# Ranking minibinder variants against a plasmid stabilization protein

The target was a plasmid stabilization protein from Pseudomonadota.

Target sequence: MPHLTISQEALSGIRRCRTFLLARNPRAADAASQAIKRKIAVLRSQPEIGRLVADRPGLRELIIDFGASGYVARYRFDATADRVVVTGFRYQHEFDD

Starting binder: MTEKELFDKFYDQIEAAAADPEMRERIEQIKRDINASDLPDAIKRFLLQYVEIVEATDPPEPQ

A model of the two together, with the target as the first chain:
């Protein structure tokens, strides 16, 4: 199973997204937190579950849905090193909702 | 210490546990400190949920 770490940039994205949602909808913040935990943990057993990003070898995006909203976790999987690094985290549909 | 200052202190400790193996070893103490604090229960839950997200990851390997 790959070694799964998370970058400071991704942690900053998670903090920004979670604190924004808590201020607006605390129940949704609970659901979002559980979705984040579950989906990030899945990367240990299914590191290739995220879509490959066009023209960016090794970069993948994982959609994290909760209710009508969602986040995108960006990550790299190095199969040779057996490592996953979550490198970014953002809202998926902030402007359309 | 204000409520905001206490929240920021705990949040910073949890983020440190994601990147620092020594801080990761303290994560059970961080949880106990959050629960023992005077923060509102909703804020304690928010912080403990962040702990769970960090616990889903591994610490970086030490040098």
């Amino acid at each position: 199973m790959p070694h799964l770490t998370i970058s400071q940039e991704a942690l900053s994205g998670i903090r920004r997204c979670r604190t924004f949602l808590l201020a607006r909808n605390p129940r949704a913040a609970d659901a979002a937190s559980q979705a984040i935990k579950r989906k990030i943990a899945v990367l240990r057993s299914q590191p290739e579950i995220g879509r490959l990003v066009a023209d960016r070898p090794g970069l993948r995006e994982l959609i994290i849905d909760f209710g009508a909203s969602g986040y995108v976790a960006r990550y790299r999987f190095d199969a040779t090193a057996d490592r996953v690094v979550v490198t970014g985290f953002r809202y998926q549909h902030e402007f359309d909702d | 210490m204000t409520e905001k200052e206490l929240f920021d202190k705990f949040y910073d400790q949890i983020e440190a546990a994601a990147a620092d193996p020594e801080m990761r070893e303290r994560i059970e103490q961080i949880k106990r400190d959050i629960n023992a604090s005077d923060l509102p229960d909703a804020i304690k839950r928010f912080l403990l949920q962040y702990v769970e997200i960090v616990e889903a990851t591994d610490p970086p390997e030490p040098q």

All structures and effects on binding here were computed, so they are plausible predictions rather than measurements.

## The helical face around binder Phe46 and Ile53

The first candidate changed binder aspartate 12 to glutamine and phenylalanine 46 to arginine. Asp12 had formed a salt bridge with target Arg15, while Phe46 lay against target Arg18, Thr19 and Leu22. The pair was inferior by the score, so the starting sequence remained the working design. Gln12 held no lasting contact, and Arg46 still reached Leu22 but put a positive charge beside Arg18. Lost attraction and added repulsion could both have contributed.

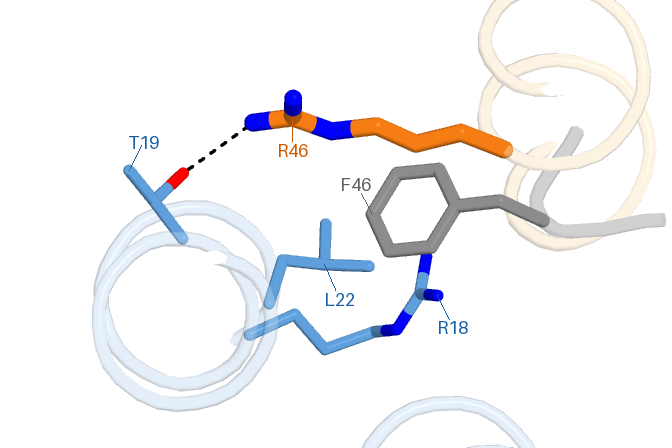
Phenylalanine 46 to arginine beside target Arg18, Thr19 and Leu22, with the old side chain gray, the new one orange and target residues blue. Here and below, any dashes link polar atoms that lie close in one sampled model; the description keeps to bonds found in a majority of the models.

Next came alanine 19 to threonine with isoleucine 53 to serine. Ala19 had only grazed target Gln8, whereas Ile53 rested on target Ile36 and Lys37. This candidate scored as far inferior. It could not be placed reliably on the target, perhaps because a small, polar serine left a hydrophobic patch uncovered.

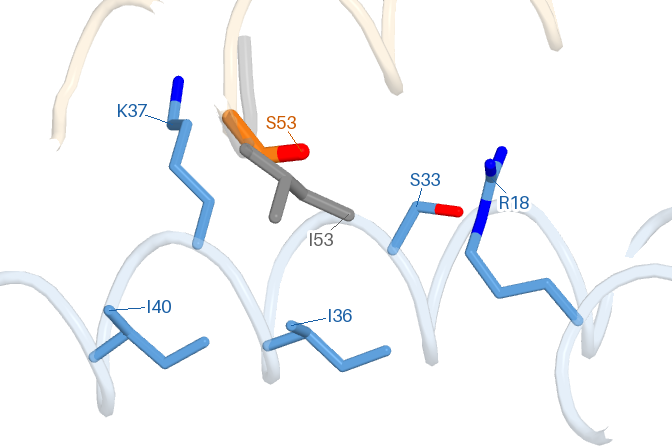
Isoleucine 53 to serine, overlaid on the working design's pose near target Ile36, Lys37 and Ile40.

Isoleucine 53 to phenylalanine was then paired with aspartate 58 to methionine. Asp58, in the loop beyond Ile53, had touched target His3, hydrogen-bonded to the backbone of target Leu4 and formed a salt bridge with target Arg44. By the score, the result was far inferior. The binder adopted a different pose, with Phe53 on target Thr19 and Phe20 and Met58 lacking a stable partner. Extra bulk and a lost loop anchor may together have disfavored the original arrangement.

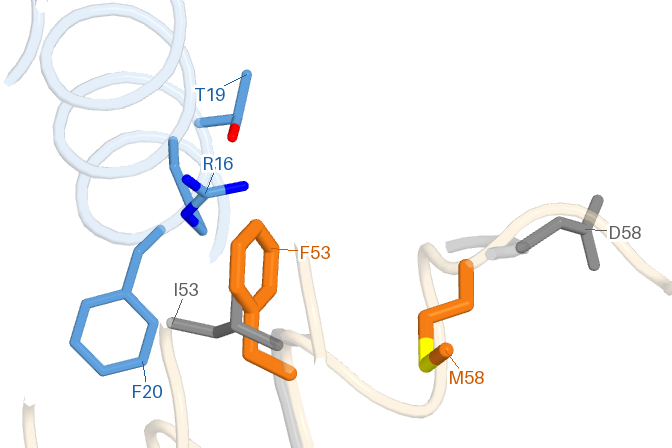
Isoleucine 53 to phenylalanine and aspartate 58 to methionine, with the old binder overlaid on the new pose and target Arg16, Thr19 and Phe20 drawn.

Another candidate combined glutamate 15 to phenylalanine with isoleucine 53 to glutamate. Binder Glu15 had paired with target Arg15, and Ile53 had covered target Ile36 and Lys37. The score marked it far inferior, and no dependable complex emerged. Burying a carboxylate against Ile36 would probably be costly, although the removed salt bridge could also have mattered.

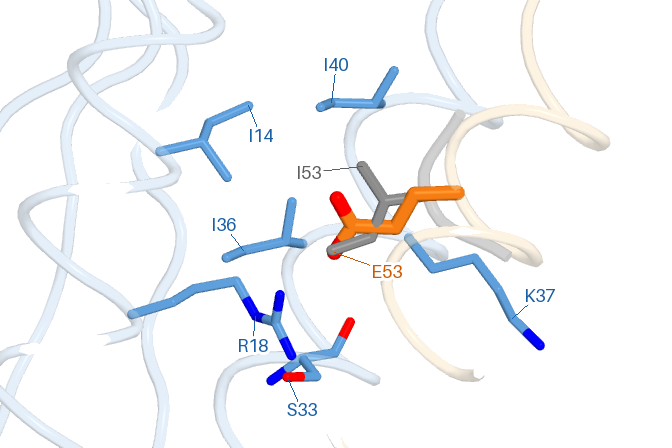
Isoleucine 53 to glutamate, overlaid on the working design's pose among target Ile14, Ile36, Lys37 and Ile40.

Alanine 18 to aspartate, phenylalanine 46 to glutamate and isoleucine 53 to lysine went in together. The old residues had contacted target Leu11, the Arg18 to Leu22 stretch, and Ile36 and Lys37, respectively. This combination proved far inferior by the score. Its placement was uncertain, plausibly because three nonpolar contact residues had become charged ones that prefer water.

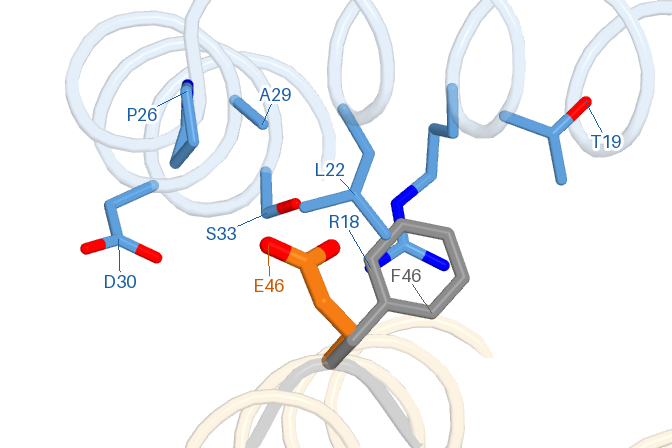
Phenylalanine 46 to glutamate, overlaid on the working design's pose near target Arg18, Thr19, Leu22 and Asp30.

Isoleucine 53 to tryptophan with aspartate 58 to leucine again altered the binder's contacts with target Ile36 and Lys37 and with target His3, Leu4 and Arg44. The candidate was far inferior in score and had no well-defined binding mode. Tryptophan may have been too large for the site, and leucine could not supply aspartate's polar side-chain interactions.

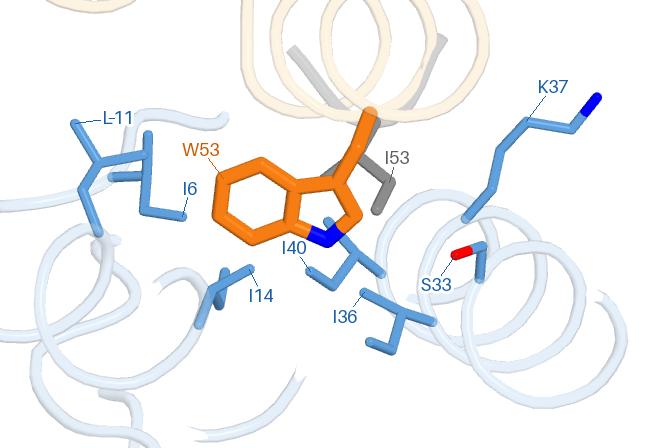
Isoleucine 53 to tryptophan, overlaid on the working design's pose beside target Ile14, Ile36, Lys37 and Ile40.

## The binder's first helix, third helix and tail

The next candidate carried tyrosine 11 to phenylalanine, isoleucine 43 to valine and tyrosine 50 to histidine. Tyr11 had leaned on target Arg15, Ile43 had brushed target Leu22, and Tyr50 had sat against target Ile14. Superior by the score, this became the working design. Phe11 stayed on Arg15, Val43 made no persistent contact, and His50 touched target Leu11, Ile14 and Arg15. Elsewhere, binder Gln49 gained a hydrogen bond to target Arg18, while binder Glu15 lost its salt bridge. Repacking may have helped, but no single mutation could be credited.

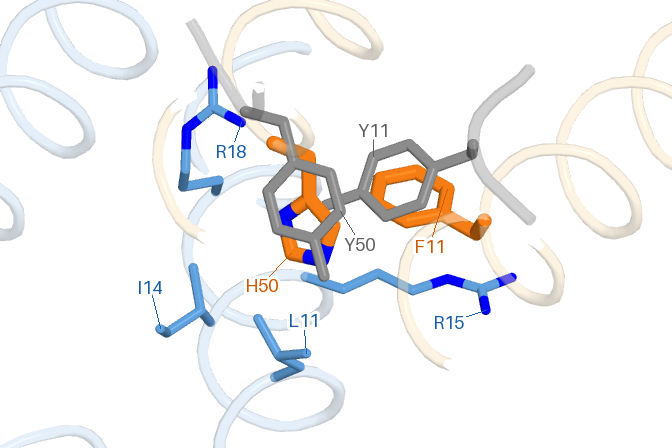
Tyrosine 50 to histidine and tyrosine 11 to phenylalanine, with target Leu11, Ile14, Arg15 and Arg18.

In the binder's tail, proline 59 to isoleucine accompanied glutamate 61 to aspartate. The Pro59 backbone had hydrogen-bonded to target His3, and Glu61 had touched His3 and paired with target Arg83. The score rated this far inferior to the working design. No trustworthy placement resulted. Proline's rigidity may have organized the tail, and the shorter acid may have struggled to reach Arg83.

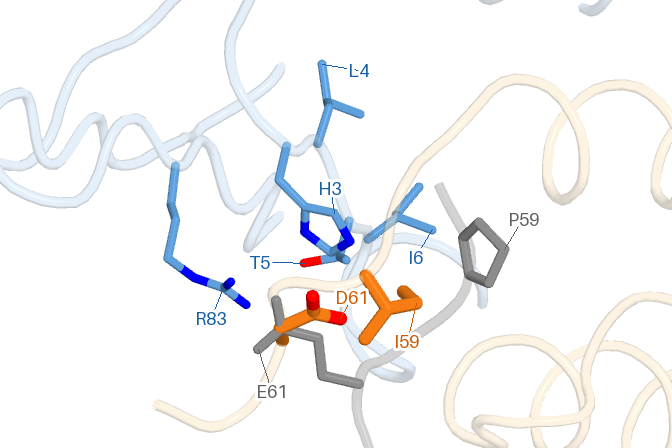
Proline 59 to isoleucine and glutamate 61 to aspartate, overlaid on the working design's pose near target His3, Leu4 and Arg83.

On the third helix, arginine 45 to tyrosine was tried with glutamine 49 to lysine. Arg45 had only skimmed target Asp30 in the working design, while Gln49 hydrogen-bonded to both target Arg18 and Asp30. The pair came out far inferior by the score, with the binder's position unresolved. Glutamine can donate and accept hydrogen bonds between opposite charges, whereas lysine might have suited Asp30 but repelled Arg18.

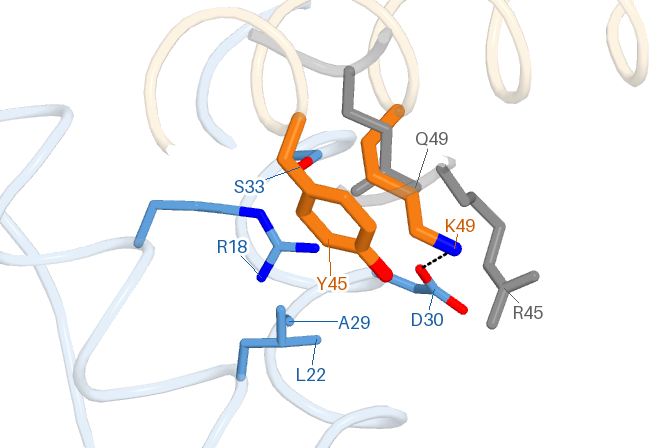
Glutamine 49 to lysine and arginine 45 to tyrosine, near target Arg18, Asp30 and Ser33.

Phenylalanine 11 to histidine and alanine 56 to valine followed. Phe11 had rested on target Arg15, and Ala56 had touched target Ile40 while its backbone hydrogen-bonded to target Arg44. The score ranked this candidate superior, and both mutations were carried forward. His11 stayed against Arg15, and Val56 kept the backbone bond while contacting target Lys37 and Ala41. Binder Glu15 also regained its salt bridge to Arg15. Valine plausibly filled spare room, although its effect was not separated from histidine's.

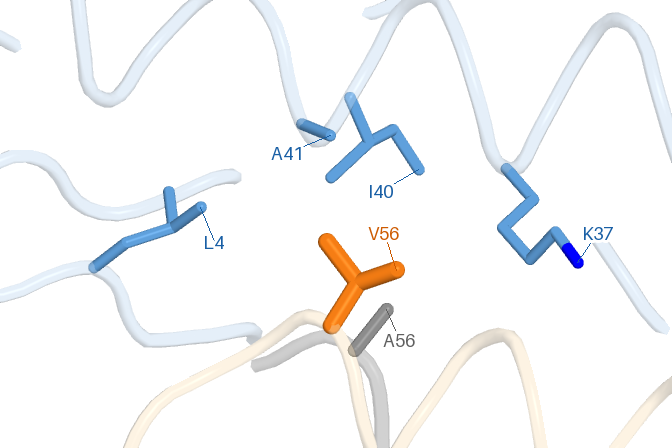
Alanine 56 to valine, with target Leu4, Lys37, Ile40 and Ala41.

## Polar contacts at target Arg15, Asp30 and Arg44

One candidate joined phenylalanine 46 to glutamine, glutamine 49 to tyrosine and aspartate 58 to tyrosine. On the target, Phe46 had covered Arg18 and Leu22, Gln49 had linked Arg18 and Asp30, and Asp58 had held His3, Leu4 and Arg44. It was far inferior by the score and gave no convincing complex. With three contact sites disturbed at once, the cause could not be narrowed down.

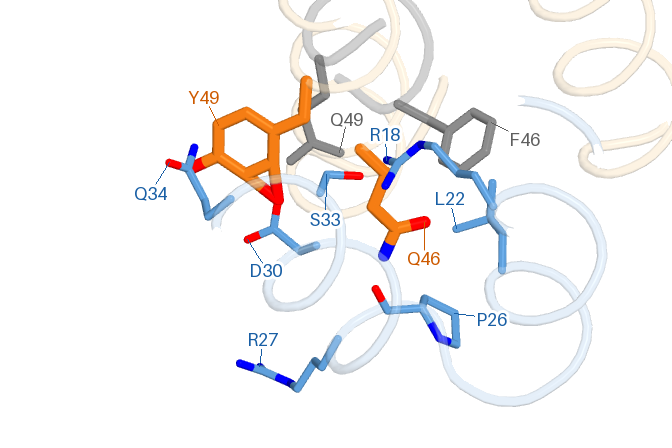
Glutamine 49 to tyrosine and phenylalanine 46 to glutamine, near target Arg18, Leu22, Asp30 and Ser33.

Glutamine 49 to lysine was also combined with glutamate 52 to tryptophan. Gln49 had contacted target Arg18, Asp30 and Ser33, and Glu52 had formed a salt bridge with target Lys37. In score, the variant was far inferior. Lys49 touched Asp30 without the old hydrogen bonds, and Trp52 spread over target Ile14, Ile36, Lys37 and Ile40, while binder His50 and Ile53 both came off Ile14. The large ring seemingly gained its contacts at its neighbors' expense.

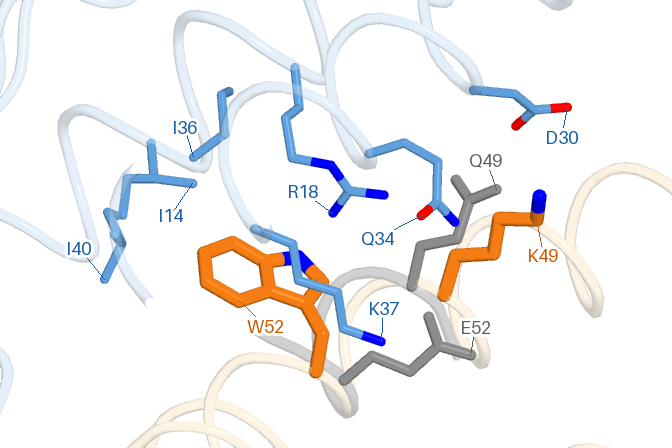
Glutamate 52 to tryptophan and glutamine 49 to lysine, with target Ile14, Asp30, Ile36, Lys37 and Ile40.

Aspartate 8 to glutamine, made alone, replaced a first-helix acid that had paired with target Arg15. The score placed it as inferior to the working design. Gln8 had no consistent partner, and binder Asp12 lost its own bridge to Arg15. This suggested that the two acids, about a helical turn apart, held the arginine jointly.

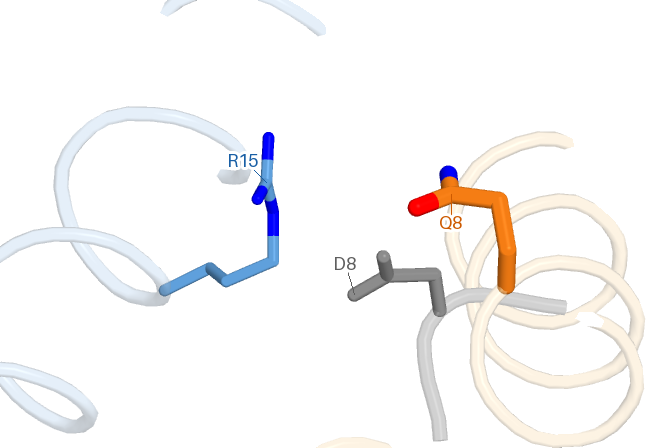
Aspartate 8 to glutamine beside target Arg15.

Histidine 11 to aspartate came with glutamine 49 to histidine. His11 had lain against target Arg15, and Gln49 had hydrogen-bonded to target Arg18 and Asp30. A far inferior score followed. Asp11 formed a salt bridge with Arg15, but binder Asp8 and Asp12 lost theirs, so the added acid apparently competed with them. His49 touched target Asp30 and Ser33 and hydrogen-bonded to target Gln34, giving up glutamine's bonds, which may also have hurt.

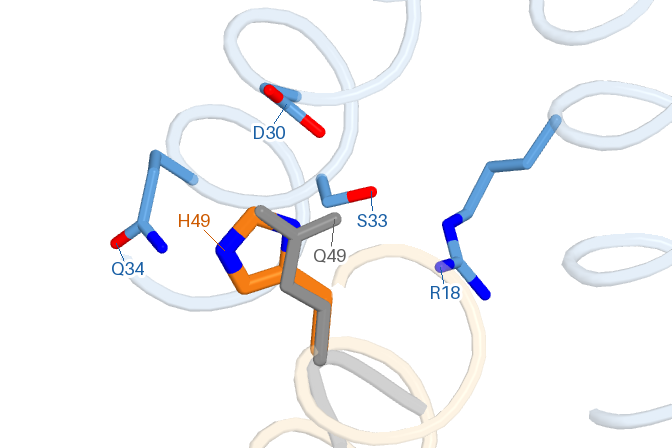
Glutamine 49 to histidine, with target Arg18, Asp30, Ser33 and Gln34.

The next pair was glutamine 49 to phenylalanine and aspartate 58 to isoleucine. Gln49 had bridged target Arg18 and Asp30, and Asp58 had bonded to target Leu4 and Arg44. Judged by the score, the candidate was far inferior. The prediction settled on no clear arrangement, perhaps because neither new side chain could hydrogen-bond to those polar groups.

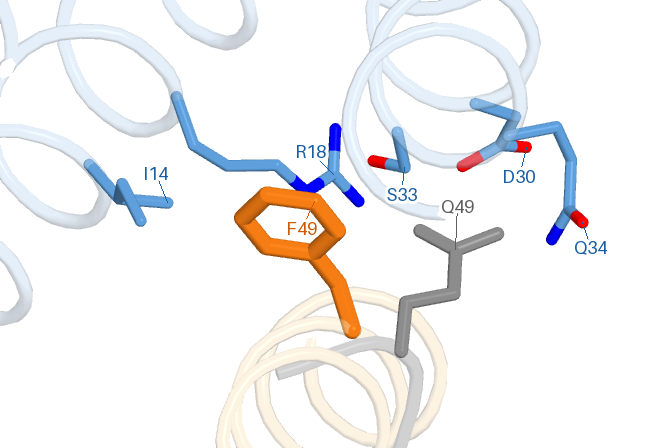
Glutamine 49 to phenylalanine, near target Arg18, Asp30 and Ser33.

## The target helix bearing Leu11 and Arg18

Histidine 50 to aspartate was tested alongside aspartate 58 to phenylalanine. His50 had touched target Ile14 and Arg15 and hydrogen-bonded to target Arg18, while Asp58 tied the tail to target His3, Leu4 and Arg44. This candidate ranked far inferior by the score. Asp50 made a salt bridge with Arg18 but lost the ring's packing. Phe58 offered only a backbone hydrogen bond to Arg44, and binder Pro59 lost its bond to His3. The new charge pair presumably could not offset those losses.

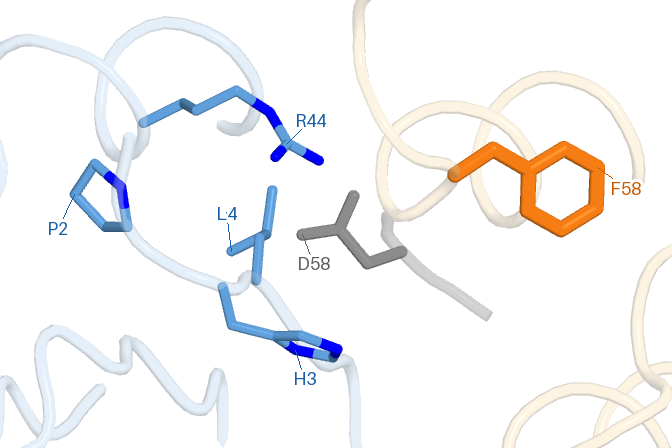
Aspartate 58 to phenylalanine, with target Pro2, His3, Leu4 and Arg44.

Histidine 50 to tyrosine, on its own, returned the starting residue to the spot where His50 had met target Ile14, Arg15 and Arg18. The mutation was superior by the score and entered the working design. Tyr50 lay across target Leu11, Ile14 and Arg15 and hydrogen-bonded to the Leu11 backbone. Its larger ring and longer reach probably outweighed the lost bond to Arg18. The earlier candidate that introduced His50 may therefore have advanced despite that mutation.

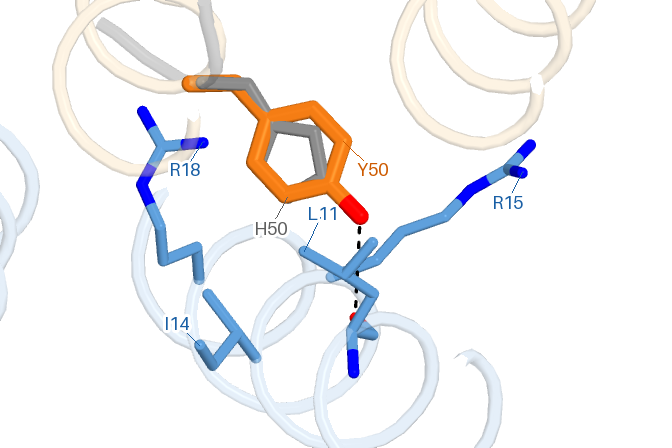
Histidine 50 to tyrosine, with target Leu11, Ile14, Arg15 and Arg18.

Glutamate 15 to glutamine changed a binder residue that had paired with target Arg15, touched target Leu11 and bonded through its backbone to target Gln8. The score was essentially unchanged, and the working design kept Glu15. Gln15 lost the salt bridge but retained the other contacts and added hydrogen bonds to target Gln8 and Ser12, which appeared to be an even trade.

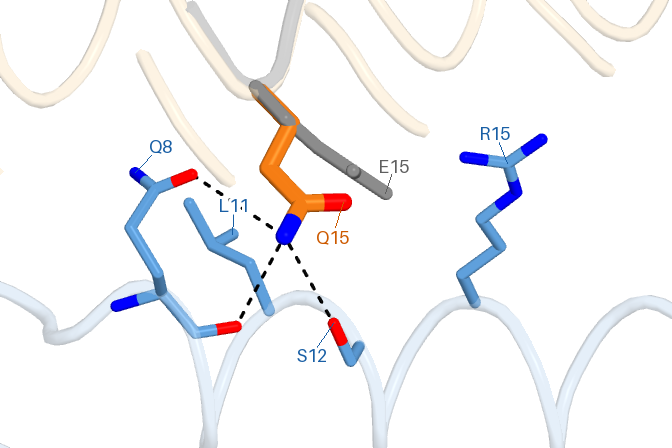
Glutamate 15 to glutamine, with target Gln8, Leu11, Ser12 and Arg15.

## The whole interface

The best design overall was far superior to the start by the score and had a confidently predicted interface. Its net mutations were tyrosine 11 to histidine, isoleucine 43 to valine and alanine 56 to valine.

Final binder: MTEKELFDKFHDQIEAAAADPEMRERIEQIKRDINASDLPDAVKRFLLQYVEIVEVTDPPEPQ

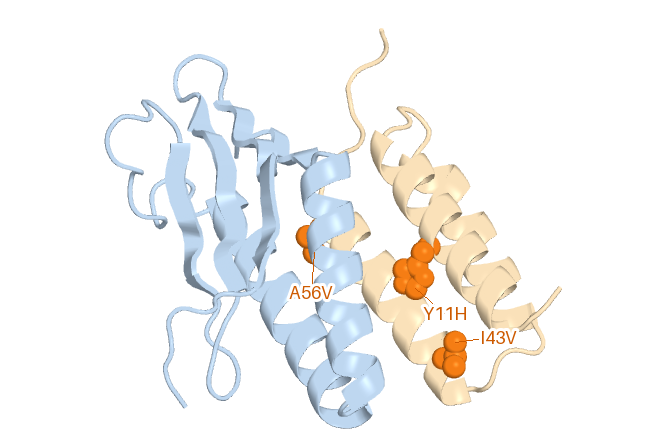
The final complex, with the target pale blue, the binder pale orange and side chains that differ from the start as orange spheres.

The predictions favored a closely fitted nonpolar center on the binder's third helix. Phe46 covered target Arg18, Thr19 and Leu22, and Tyr50 covered target Leu11, Ile14 and Arg15. Beyond these rings, branched aliphatic residues fitted, with Ile53 on target Ile14, Ile36 and Lys37, and Val56 on target Lys37, Ile40 and Ala41.

Around that center, they favored matched polar partners. Binder Asp8 and Asp12 engaged target Arg15, with a ring at position 11 alongside and either glutamate or glutamine at 15. Binder Arg45 and the Gln49 amide met target Asp30, and Glu52 met target Lys37. In the tail, Asp58 and Pro59 held target His3 and Leu4, while Asp58 and Glu61 paired with target Arg44 and Arg83, respectively.

The predictions argued against charged or polar residues at binder position 46, lysine or rings at 49, tryptophan at 52, polar, charged or aromatic residues at 53, and hydrophobic or aromatic ones at 58. They also disfavored removing the acid at 8 or adding one at 11 or 50. Only positions 8, 15 and 50 were mutated alone, so the other preferences rested on combined mutations and modelled contacts and were less certain.